# A nanobody against a YgjP-like metallopeptidase domain

A tryptophan sits beside a leucine in a loop near the N-terminus of the target, a YgjP-like metallopeptidase domain-containing protein from Gammaproteobacteria. This loop and nearby helices form the site for a 117-residue nanobody (VHH). Every binding verdict here is computed from a predicted structure, and nothing is measured.

Target sequence: MFDRRLHALLEQTLWVADEPPLRIQTMQTQWGSCSPNGRITLNPHLVKTPRECIDYVILHELCHIAEHNHSERFYRLLTQVMPHWEKVKARLDGMAALVLSGLPKLDND

Starting nanobody: QVQLVESGGGLVQAGDSLRLSCAASGRYDDLIAMGWFRQAPGKERERVASIDSRGGSTDYADSVKGRFTISRDNAKRTLYLQMNTLKPEDTAVYYCAALDQNMLLYWGQGTQVTVSS

Folding the sequences together gives this model.
Amino acid sequence: MFDRRLHALLEQTLWVADEPPLRIQTMQTQWGSCSPNGRITLNPHLVKTPRECIDYVILHELCHIAEHNHSERFYRLLTQVMPHWEKVKARLDGMAALVLSGLPKLDND
Amino acid sequence: QVQLVESGGGLVQAGDSLRLSCAASGRYDDLIAMGWFRQAPGKERERVASIDSRGGSTDYADSVKGRFTISRDNAKRTLYLQMNTLKPEDTAVYYCAALDQNMLLYWGQGTQVTVSS
């Protein structure tokens, strides 16, 4: 499932040249992360959320390949590829207590 | 700050070749990546090929590998897509795209490619 969504979303990006390595790992406080070398880690509990939330987390991490920090440039890129991401993030945040024990954020950088 | 204009589309038969061009103007040196996307009727736009600012690193969609070649000529500020062995499923509007160092995405208006059987 996550592999299929990653492949589909990669077709919508310009900046990701090679498919990034994907790791599935339970995390207590995050839905996903992106390492400095471009490895994407997704929380398996993300499967319990709507497809749009899964896509948001993956796109968020794909944007970190181009811009590591949550800078103005990062949000500029994210908004261009997912204009309504703020509503999706709010939905995901609202589900956190039900799905993850104490989960706050997508990525703490 | 960058404008992209595609050309070279048209109607061809299966097995034919076409070469698309994308003329870039404005702050070309700010670009960190360029590429070609396509959108067939009723489908989402998909990346076909991409190339980095130096022209050394390229990537292709699986459906076009071995048939399409992306290249850029920085002196002419032009991106190319050589499309060989065209198939009816390659029929789409082809868009040139670019990303600059400020994370701004630019799109051309598109050029139609139609491949008849």
């Amino acid at each position: 499932m996550f592999d299929r969504r990653l492949h589909a979303l990669l077709e919508q990006t310009l900046w990701v040249a090679d498919e990034p390595p994907l790791r599935i790992q339970t995390m207590q406080t995050q839905w996903g992360s992106c390492s400095p070398n471009g490895r994407i880690t997704l929380n398996p509990h993300l499967v319990k959320t709507p497809r749009e939330c899964i896509d948001y987390v993956i796109l968020h991490e794909l944007c970190h390949i181009a811009e590591h920090n949550h800078s103005e440039r990062f949000y500029r890129l994210l908004t261009q590829v997912m204009p309504h991401w703020e509503k999706v993030k709010a939905r995901l945040d609202g589900m956190a207590a039900l799905v993850l024990s104490g989960l706050p954020k997508l990525d703490n950088d | 700050q960058v404008q992209l204009v595609e050309s070279g589309g048209g109607l061809v038969q299966a097995g034919d070749s076409l070469r698309l061009s994308c003329a870039a103007s404005g702050r070309y040196d700010d670009l960190i990546a360029m590429g070609w996307f396509r959108q067939a009727p009723g489908k989402e736009r998909e990346r076909v090929a991409s190339i980095d600012s130096r022209g050394g690193s390229t990537d292709y969609a699986d459906s076009v590998k071995g048939r399409f070649t992306i290249s850029r000529d920085n002196a002419k500020r032009t991106l190319y897509l050589q499309m060989n062995t065209l198939k009816p499923e390659d029929t789409a509007v082809y868009y040139c795209a670019a990303l600059d160092q400020n994370m701004l995405l630019y799109w051309g208006q598109g050029t139609q490619v139609t491949v008849s059987s």

Residues are numbered sequentially along each chain, without an antibody numbering scheme. All mutations are in the binder, and each candidate is made from and compared with the parent, the best design so far.

At the start, the binder's framework meets the beginning of the target's loop: Arg47 hydrogen-bonds to the backbone of target Glu11, Thr13 and Val16, Glu44 bonds to Gln12, and Phe37 rests on Gln12 through Leu14. CDR1 and CDR2 also touch the loop, while CDR3 reaches the target helix carrying Arg73, Arg76, Leu77 and Gln80.

## 1. M103L

Before M103L goes on an order sheet, is it predicted to hurt binding? No, it is essentially neutral, and the parent stays.

In CDR3, Met103 lies against target Arg73 and Leu77, with its backbone bonded to Gln80. Leucine preserves all of this and adds target Ala66, while binder Gln101 gains a backbone hydrogen bond to Arg73. Leucine seems an adequate hydrophobic substitute, although the additions bring no clear benefit.

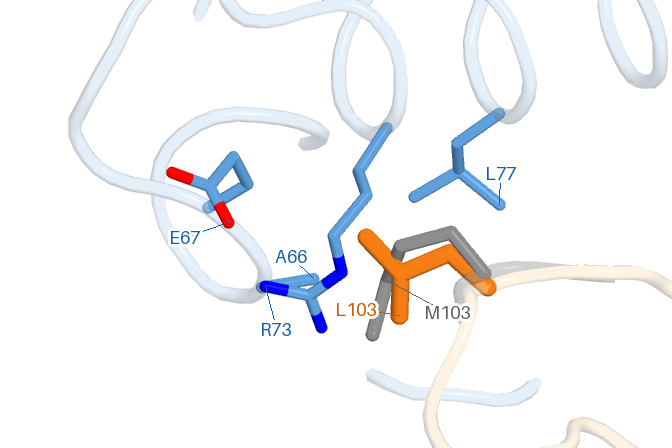
M103L beside target Ala66, Glu67, Arg73 and Leu77, with the old side chain gray, the new one orange and target residues blue. These views use one predicted model apiece and draw its polar contacts as dashes; the text follows the consensus of the predictions, so the two can differ.

## 2. G35S+N102R

Does G35S+N102R impair predicted binding? Yes, severely, and both mutations are dropped.

Position 35 in CDR1 grazes target Leu14 as either glycine or serine, and position 102 in CDR3 keeps its backbone bond to target Arg76. Binder Leu99 replaces Ala33 against Leu14, and Arg47 loses its bond to the Thr13 backbone. Serine may crowd the loop, or the new arginine may be repelled by target Arg73 and Arg76; the pair cannot distinguish these explanations.

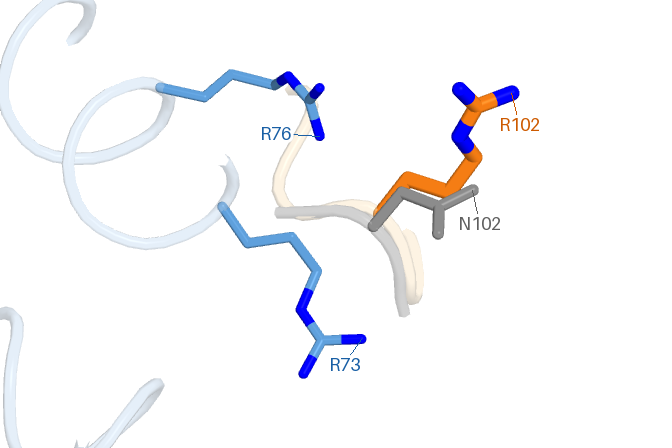
N102R with target Arg73 and Arg76.

## 3. A33G+S50T

Does A33G+S50T improve predicted recognition of the target? No, recognition is about the same, so the parent is kept.

Removing the methyl group of Ala33 in CDR1 loosens its contact with target Leu14. Threonine adds a methyl at CDR2 position 50, turning a marginal touch on that leucine into packing, and binder Leu99 also settles against it. The loss and gains may cancel.

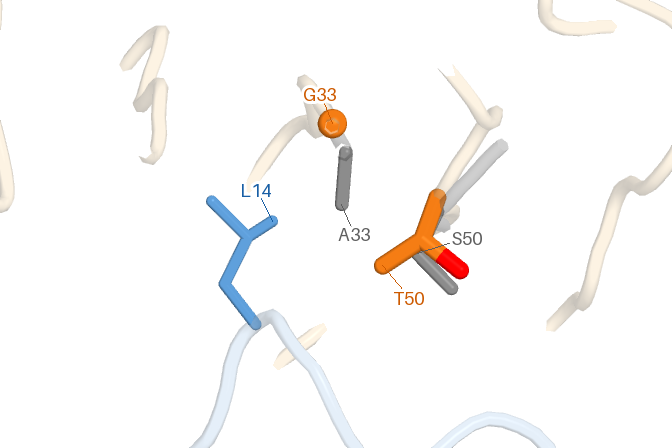
S50T and A33G around target Leu14.

## 4. S50R+L99T

Would ordering S50R+L99T mean giving up predicted affinity? Yes, a great deal, and the candidate is set aside.

Arg50 reaches farther than serine, bonding to the backbone of target Leu14 and lying against Ala17. In CDR3, Leu99 rests on target Trp15, whereas the shorter Thr99 meets Leu14 instead. Binder Ala33 loses Leu14, and Leu105 loses both its packing on target Leu77 and its backbone bond to Gln80. The new hydrogen bond apparently cannot pay for this wider disruption.

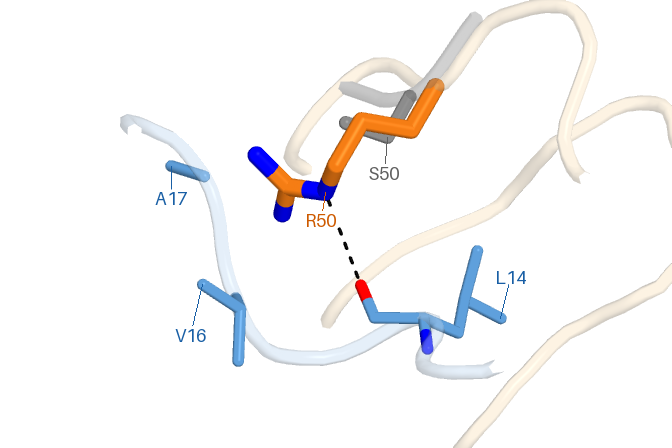
S50R with target Leu14, Val16 and Ala17.

## 5. M103I

Does M103I impair binding in the model? Yes, greatly, so methionine stays.

Ile103 retains target Leu77 but loses Arg73 and the backbone bond to Gln80. Elsewhere, binder Asp59, Leu99 and Leu105 come away from target Ala17, Trp15 and Leu77, respectively. Since leucine is tolerated here, shape is the likely cause: isoleucine branches at the beta carbon, where bulk can disturb the adjacent backbone.

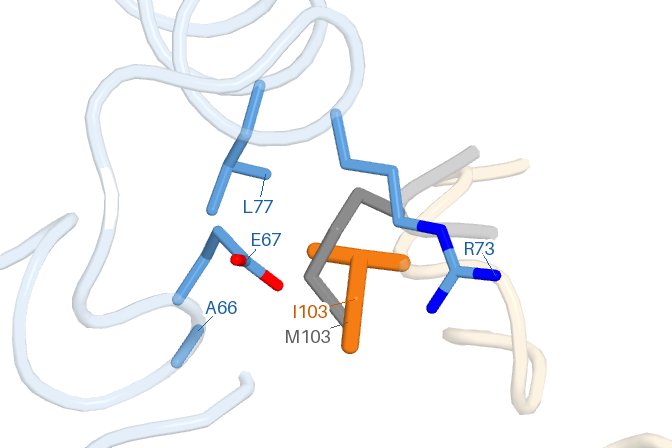
M103I with target Ala66, Glu67, Arg73 and Leu77.

## 6. S57R+L105I

Does S57R+L105I confer better predicted recognition? Yes, recognition improves, and this candidate becomes the parent.

In CDR2, Ser57 brushes target Ala17, while Arg57 brushes Asp18, offering a complementary charge without a salt bridge. In CDR3, Ile105 gives up leucine's contact with target Leu14 but holds Leu77 and Gln80, backbone bond included. Binder Leu99 takes over from Ala33 against Leu14. Electrostatics or a better fit on the helix could contribute, but the contacts single out neither mutation.

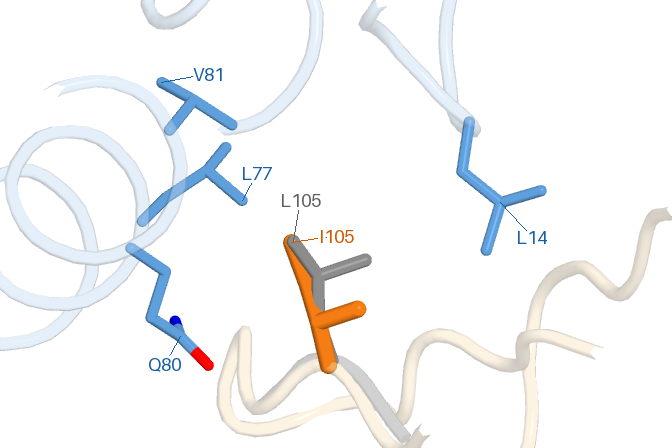
L105I with target Leu14, Leu77, Gln80 and Val81.

## 7. D59L

Before ordering D59L, should we expect weaker binding? No, the prediction hardly moves, and the parent is unchanged.

Asp59 in CDR2 rests on target Ala17, close to the similarly charged Asp18. Leucine removes that repulsion but only skims target Val16 and Ala17. Looser packing may offset the electrostatic relief.

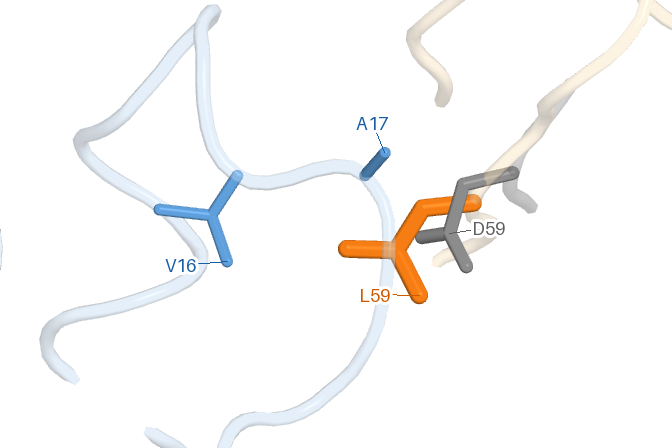
D59L with target Val16 and Ala17.

## 8. L104I+I105P

Does L104I+I105P impair modelled binding? Yes, drastically, and neither mutation is kept.

In the parent's CDR3, Leu104 lies on target Arg76 and Ile105 on Leu77 and Gln80. The candidate cannot be placed reliably, so its contacts are unknown. Proline restricts the backbone and lacks an amide hydrogen, which could break the bond from position 105 to Gln80, though Ile104 may share the blame.

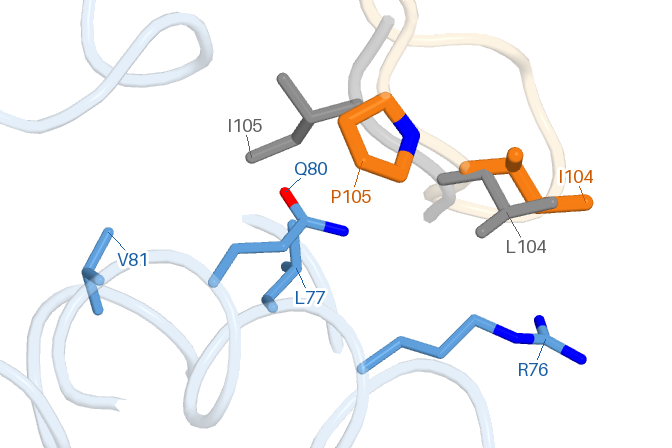
I105P and L104I with target Arg76, Leu77, Gln80 and Val81.

## 9. A33V

Does A33V improve computed recognition of the target? Yes, it does, and Val33 is carried forward.

The parent's Ala33 only just reaches target Leu14, and valine's extra methyl groups close the gap. The gain comes even though binder Leu99 leaves Leu14 and Arg47 loses a hydrogen bond to target Thr13. This lone mutation suggests that a little more hydrophobic bulk at position 33 suits the target's leucine.

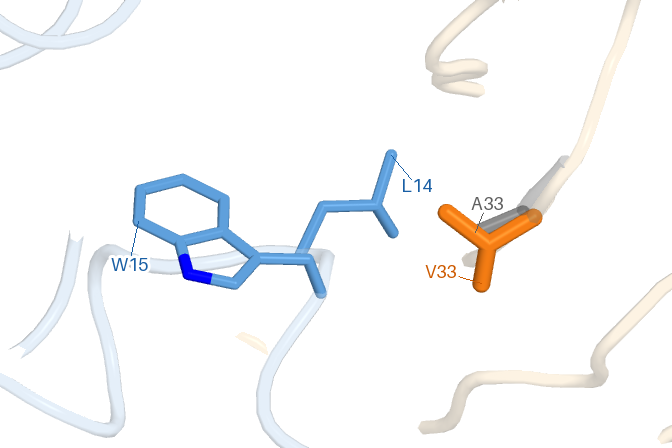
A33V with target Leu14 and Trp15.

## 10. M103W+I105Y

If M103W+I105Y goes on the order sheet, is binding expected to suffer? Yes, it suffers, and the parent stands.

Trp103 keeps methionine's contacts, spreads onto target Trp15, Ala66 and Glu67, and hydrogen-bonds to Glu67. Tyr105 keeps isoleucine's contacts, adds target Leu14 and Trp15, and bonds to the Leu14 backbone. Binder Arg47, Leu99 and Asn102 also gain contacts, while Asp59 loses target Ala17. These changes do not explain the decline, and they show that a more extensive interface need not fare better.

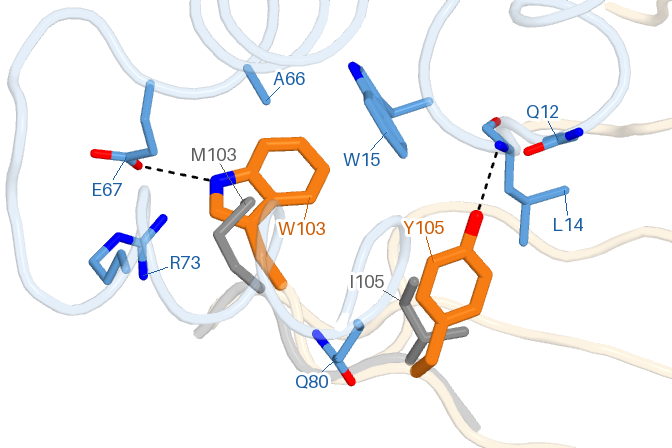
M103W and I105Y with target Gln12, Leu14, Trp15, Ala66, Glu67, Arg73 and Gln80.

## 11. S50T+D59V

Does S50T+D59V impair predicted binding? No, it improves it, and both mutations pass into the new parent.

Thr50 presses on target Leu14, which serine scarcely reaches. Val59 removes the negative charge near target Asp18 while keeping the packing on Ala17 that leucine loosens in candidate 7. Binder Ala97 and Leu99 also close onto Leu14, and Arg47 regains its bond to target Thr13. Both compact side chains seem to fit the loop, but neither is tested alone.

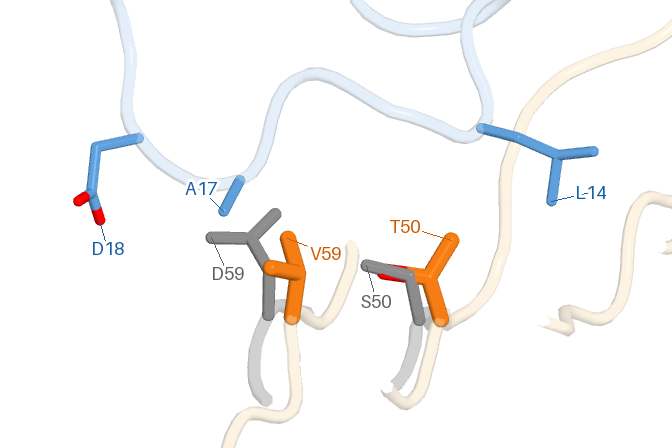
D59V and S50T with target Leu14, Ala17 and Asp18.

## 12. N102I+I105H

Does N102I+I105H confer better recognition in the prediction? No, recognition worsens, and the pair is discarded.

Ile102 keeps asparagine's backbone bond to target Arg76. His105 holds on to target Gln80 and adds a hydrogen bond there, but loses isoleucine's contact with Leu77. Binder Arg47 also loses a bond to target Thr13. Trading hydrophobic packing for a polar contact may be costly, although Ile102 cannot be ruled out.

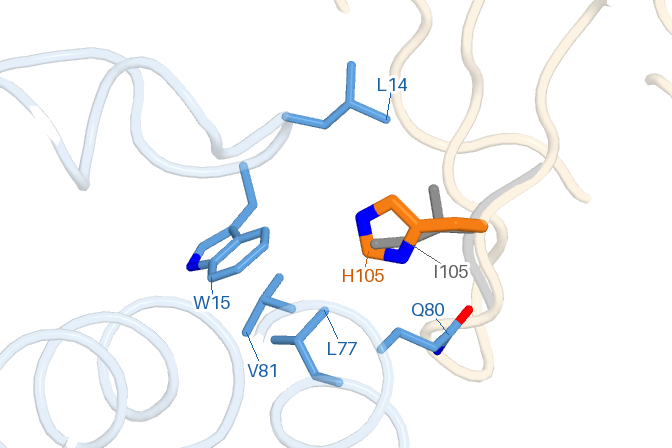
I105H with target Leu14, Trp15, Leu77, Gln80 and Val81.

## 13. G35E+A97S

Before I order G35E+A97S, does the model say it hurts binding? Yes, badly, so the parent remains.

Gly35 and Ala97, at the base of CDR3, both border target Leu14, the alanine more closely. No dependable binding position emerges for the candidate. Putting a charge and a hydroxyl beside a leucine plausibly spoils a tight, nonpolar space. Both candidates that replace Gly35 fare far worse, though each carries a second mutation.

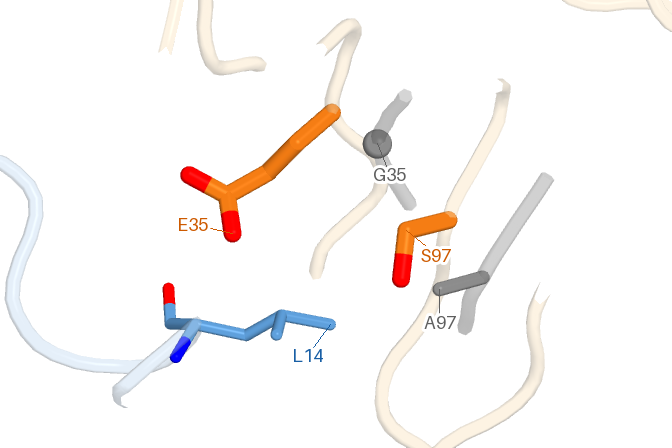
A97S and G35E around target Leu14.

## 14. V33I+L99R

Does V33I+L99R impair computed binding? Yes, profoundly, and the candidate is rejected.

In the parent, Val33 touches target Leu14, and Leu99 covers both Leu14 and Trp15. The candidate's placement is too uncertain to read contacts from. A charged arginine on this hydrophobic patch is the likelier problem, consistent with the large loss in the candidate carrying polar Thr99, but Ile33 could also be too bulky.

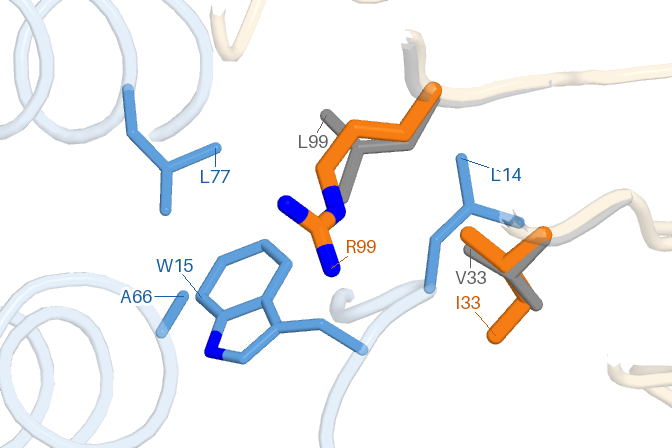
L99R and V33I laid onto the parent's pose, with target Leu14, Trp15, Ala66 and Leu77.

## 15. T50D+R57W

Does T50D+R57W improve modelled recognition? No, recognition declines, and neither mutation is adopted.

Asp50 still meets target Leu14, and Trp57 lies on target Ala17, as Arg57 does in this parent. Binder Arg47 loses a bond to target Thr13. With packing so similar, charge may matter: the pair sets a carboxylate against a leucine and removes a positive charge near target Asp18.

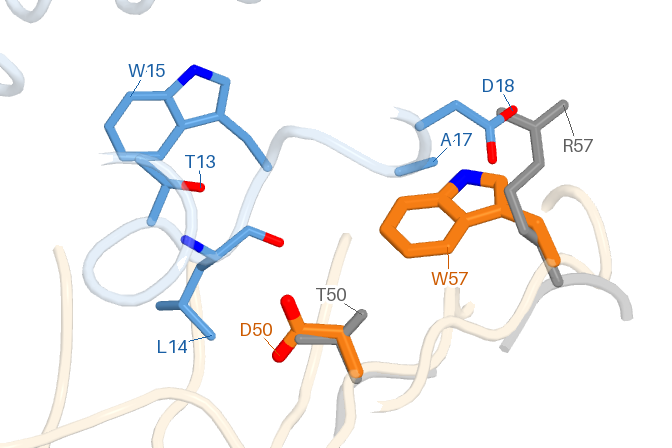
R57W and T50D with target Thr13, Leu14, Trp15, Ala17 and Asp18.

## 16. A98V+L104D

With A98V+L104D up for ordering, is predicted binding harmed? Yes, it weakens, and the parent is retained.

Position 98 in CDR3 remains at the fringe of target Leu14. Asp104 exchanges leucine's packing on target Arg76 for a salt bridge. The ion pair may not repay the lost packing and the cost of stripping water from the charges, or Val98 may disturb the shape of CDR3.

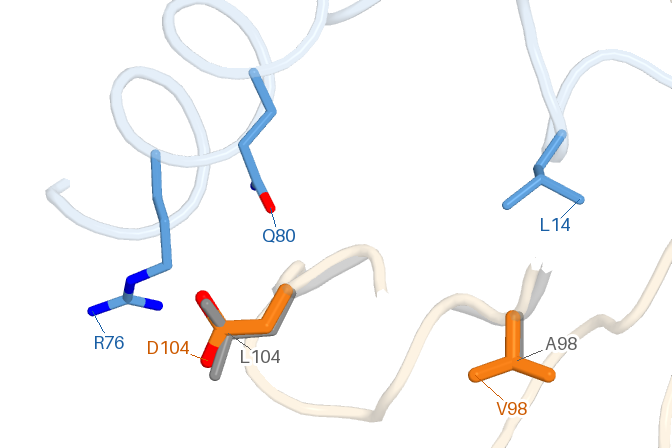
L104D and A98V with target Leu14, Arg76 and Gln80.

## The overall best design

Candidate 11 is the best, carrying A33V+S50T+S57R+D59V+L105I. Its predicted binding is far better than that of the starting nanobody, and its interface is modelled with confidence.

Final sequence: QVQLVESGGGLVQAGDSLRLSCAASGRYDDLIVMGWFRQAPGKERERVATIDSRGGRTVYADSVKGRFTISRDNAKRTLYLQMNTLKPEDTAVYYCAALDQNMLIYWGQGTQVTVSS

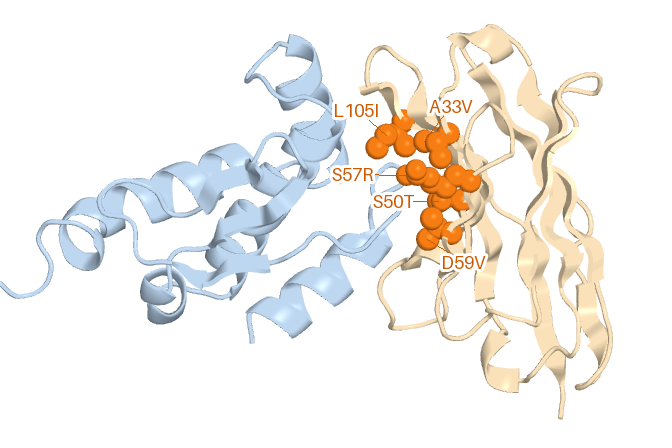
The whole final complex, with the target pale blue, the binder pale orange and side chains that differ from the start as orange spheres.

## What this target wants from a binder

The predictions favor a close, largely nonpolar enclosure for target Leu14, built from binder Val33, Phe37, Thr50, Ala97 and Leu99, with Leu99 also covering Trp15 and glycine left at 35. Val33 has the most direct support, since it helps on its own. Farther along the loop, they favor Val59 and Arg57 on target Ala17, with no negative charge beside Asp18. Framework Arg47 and Glu44 supply hydrogen bonds to the loop's beginning but are never varied.

On the target's helix, the predictions favor backbone bonds from binder Asn102 to Arg76 and from positions 103 and 105 to Gln80. The side chains that fare best are hydrophobic: methionine or leucine at 103, leucine at 104 and isoleucine at 105.

The clearest mutation to avoid is isoleucine at 103. Paired mutations also warn, less specifically, against charged or more polar residues around target Leu14, arginine at 102, proline or histidine at 105, aspartate at 104, and large aromatics at both 103 and 105.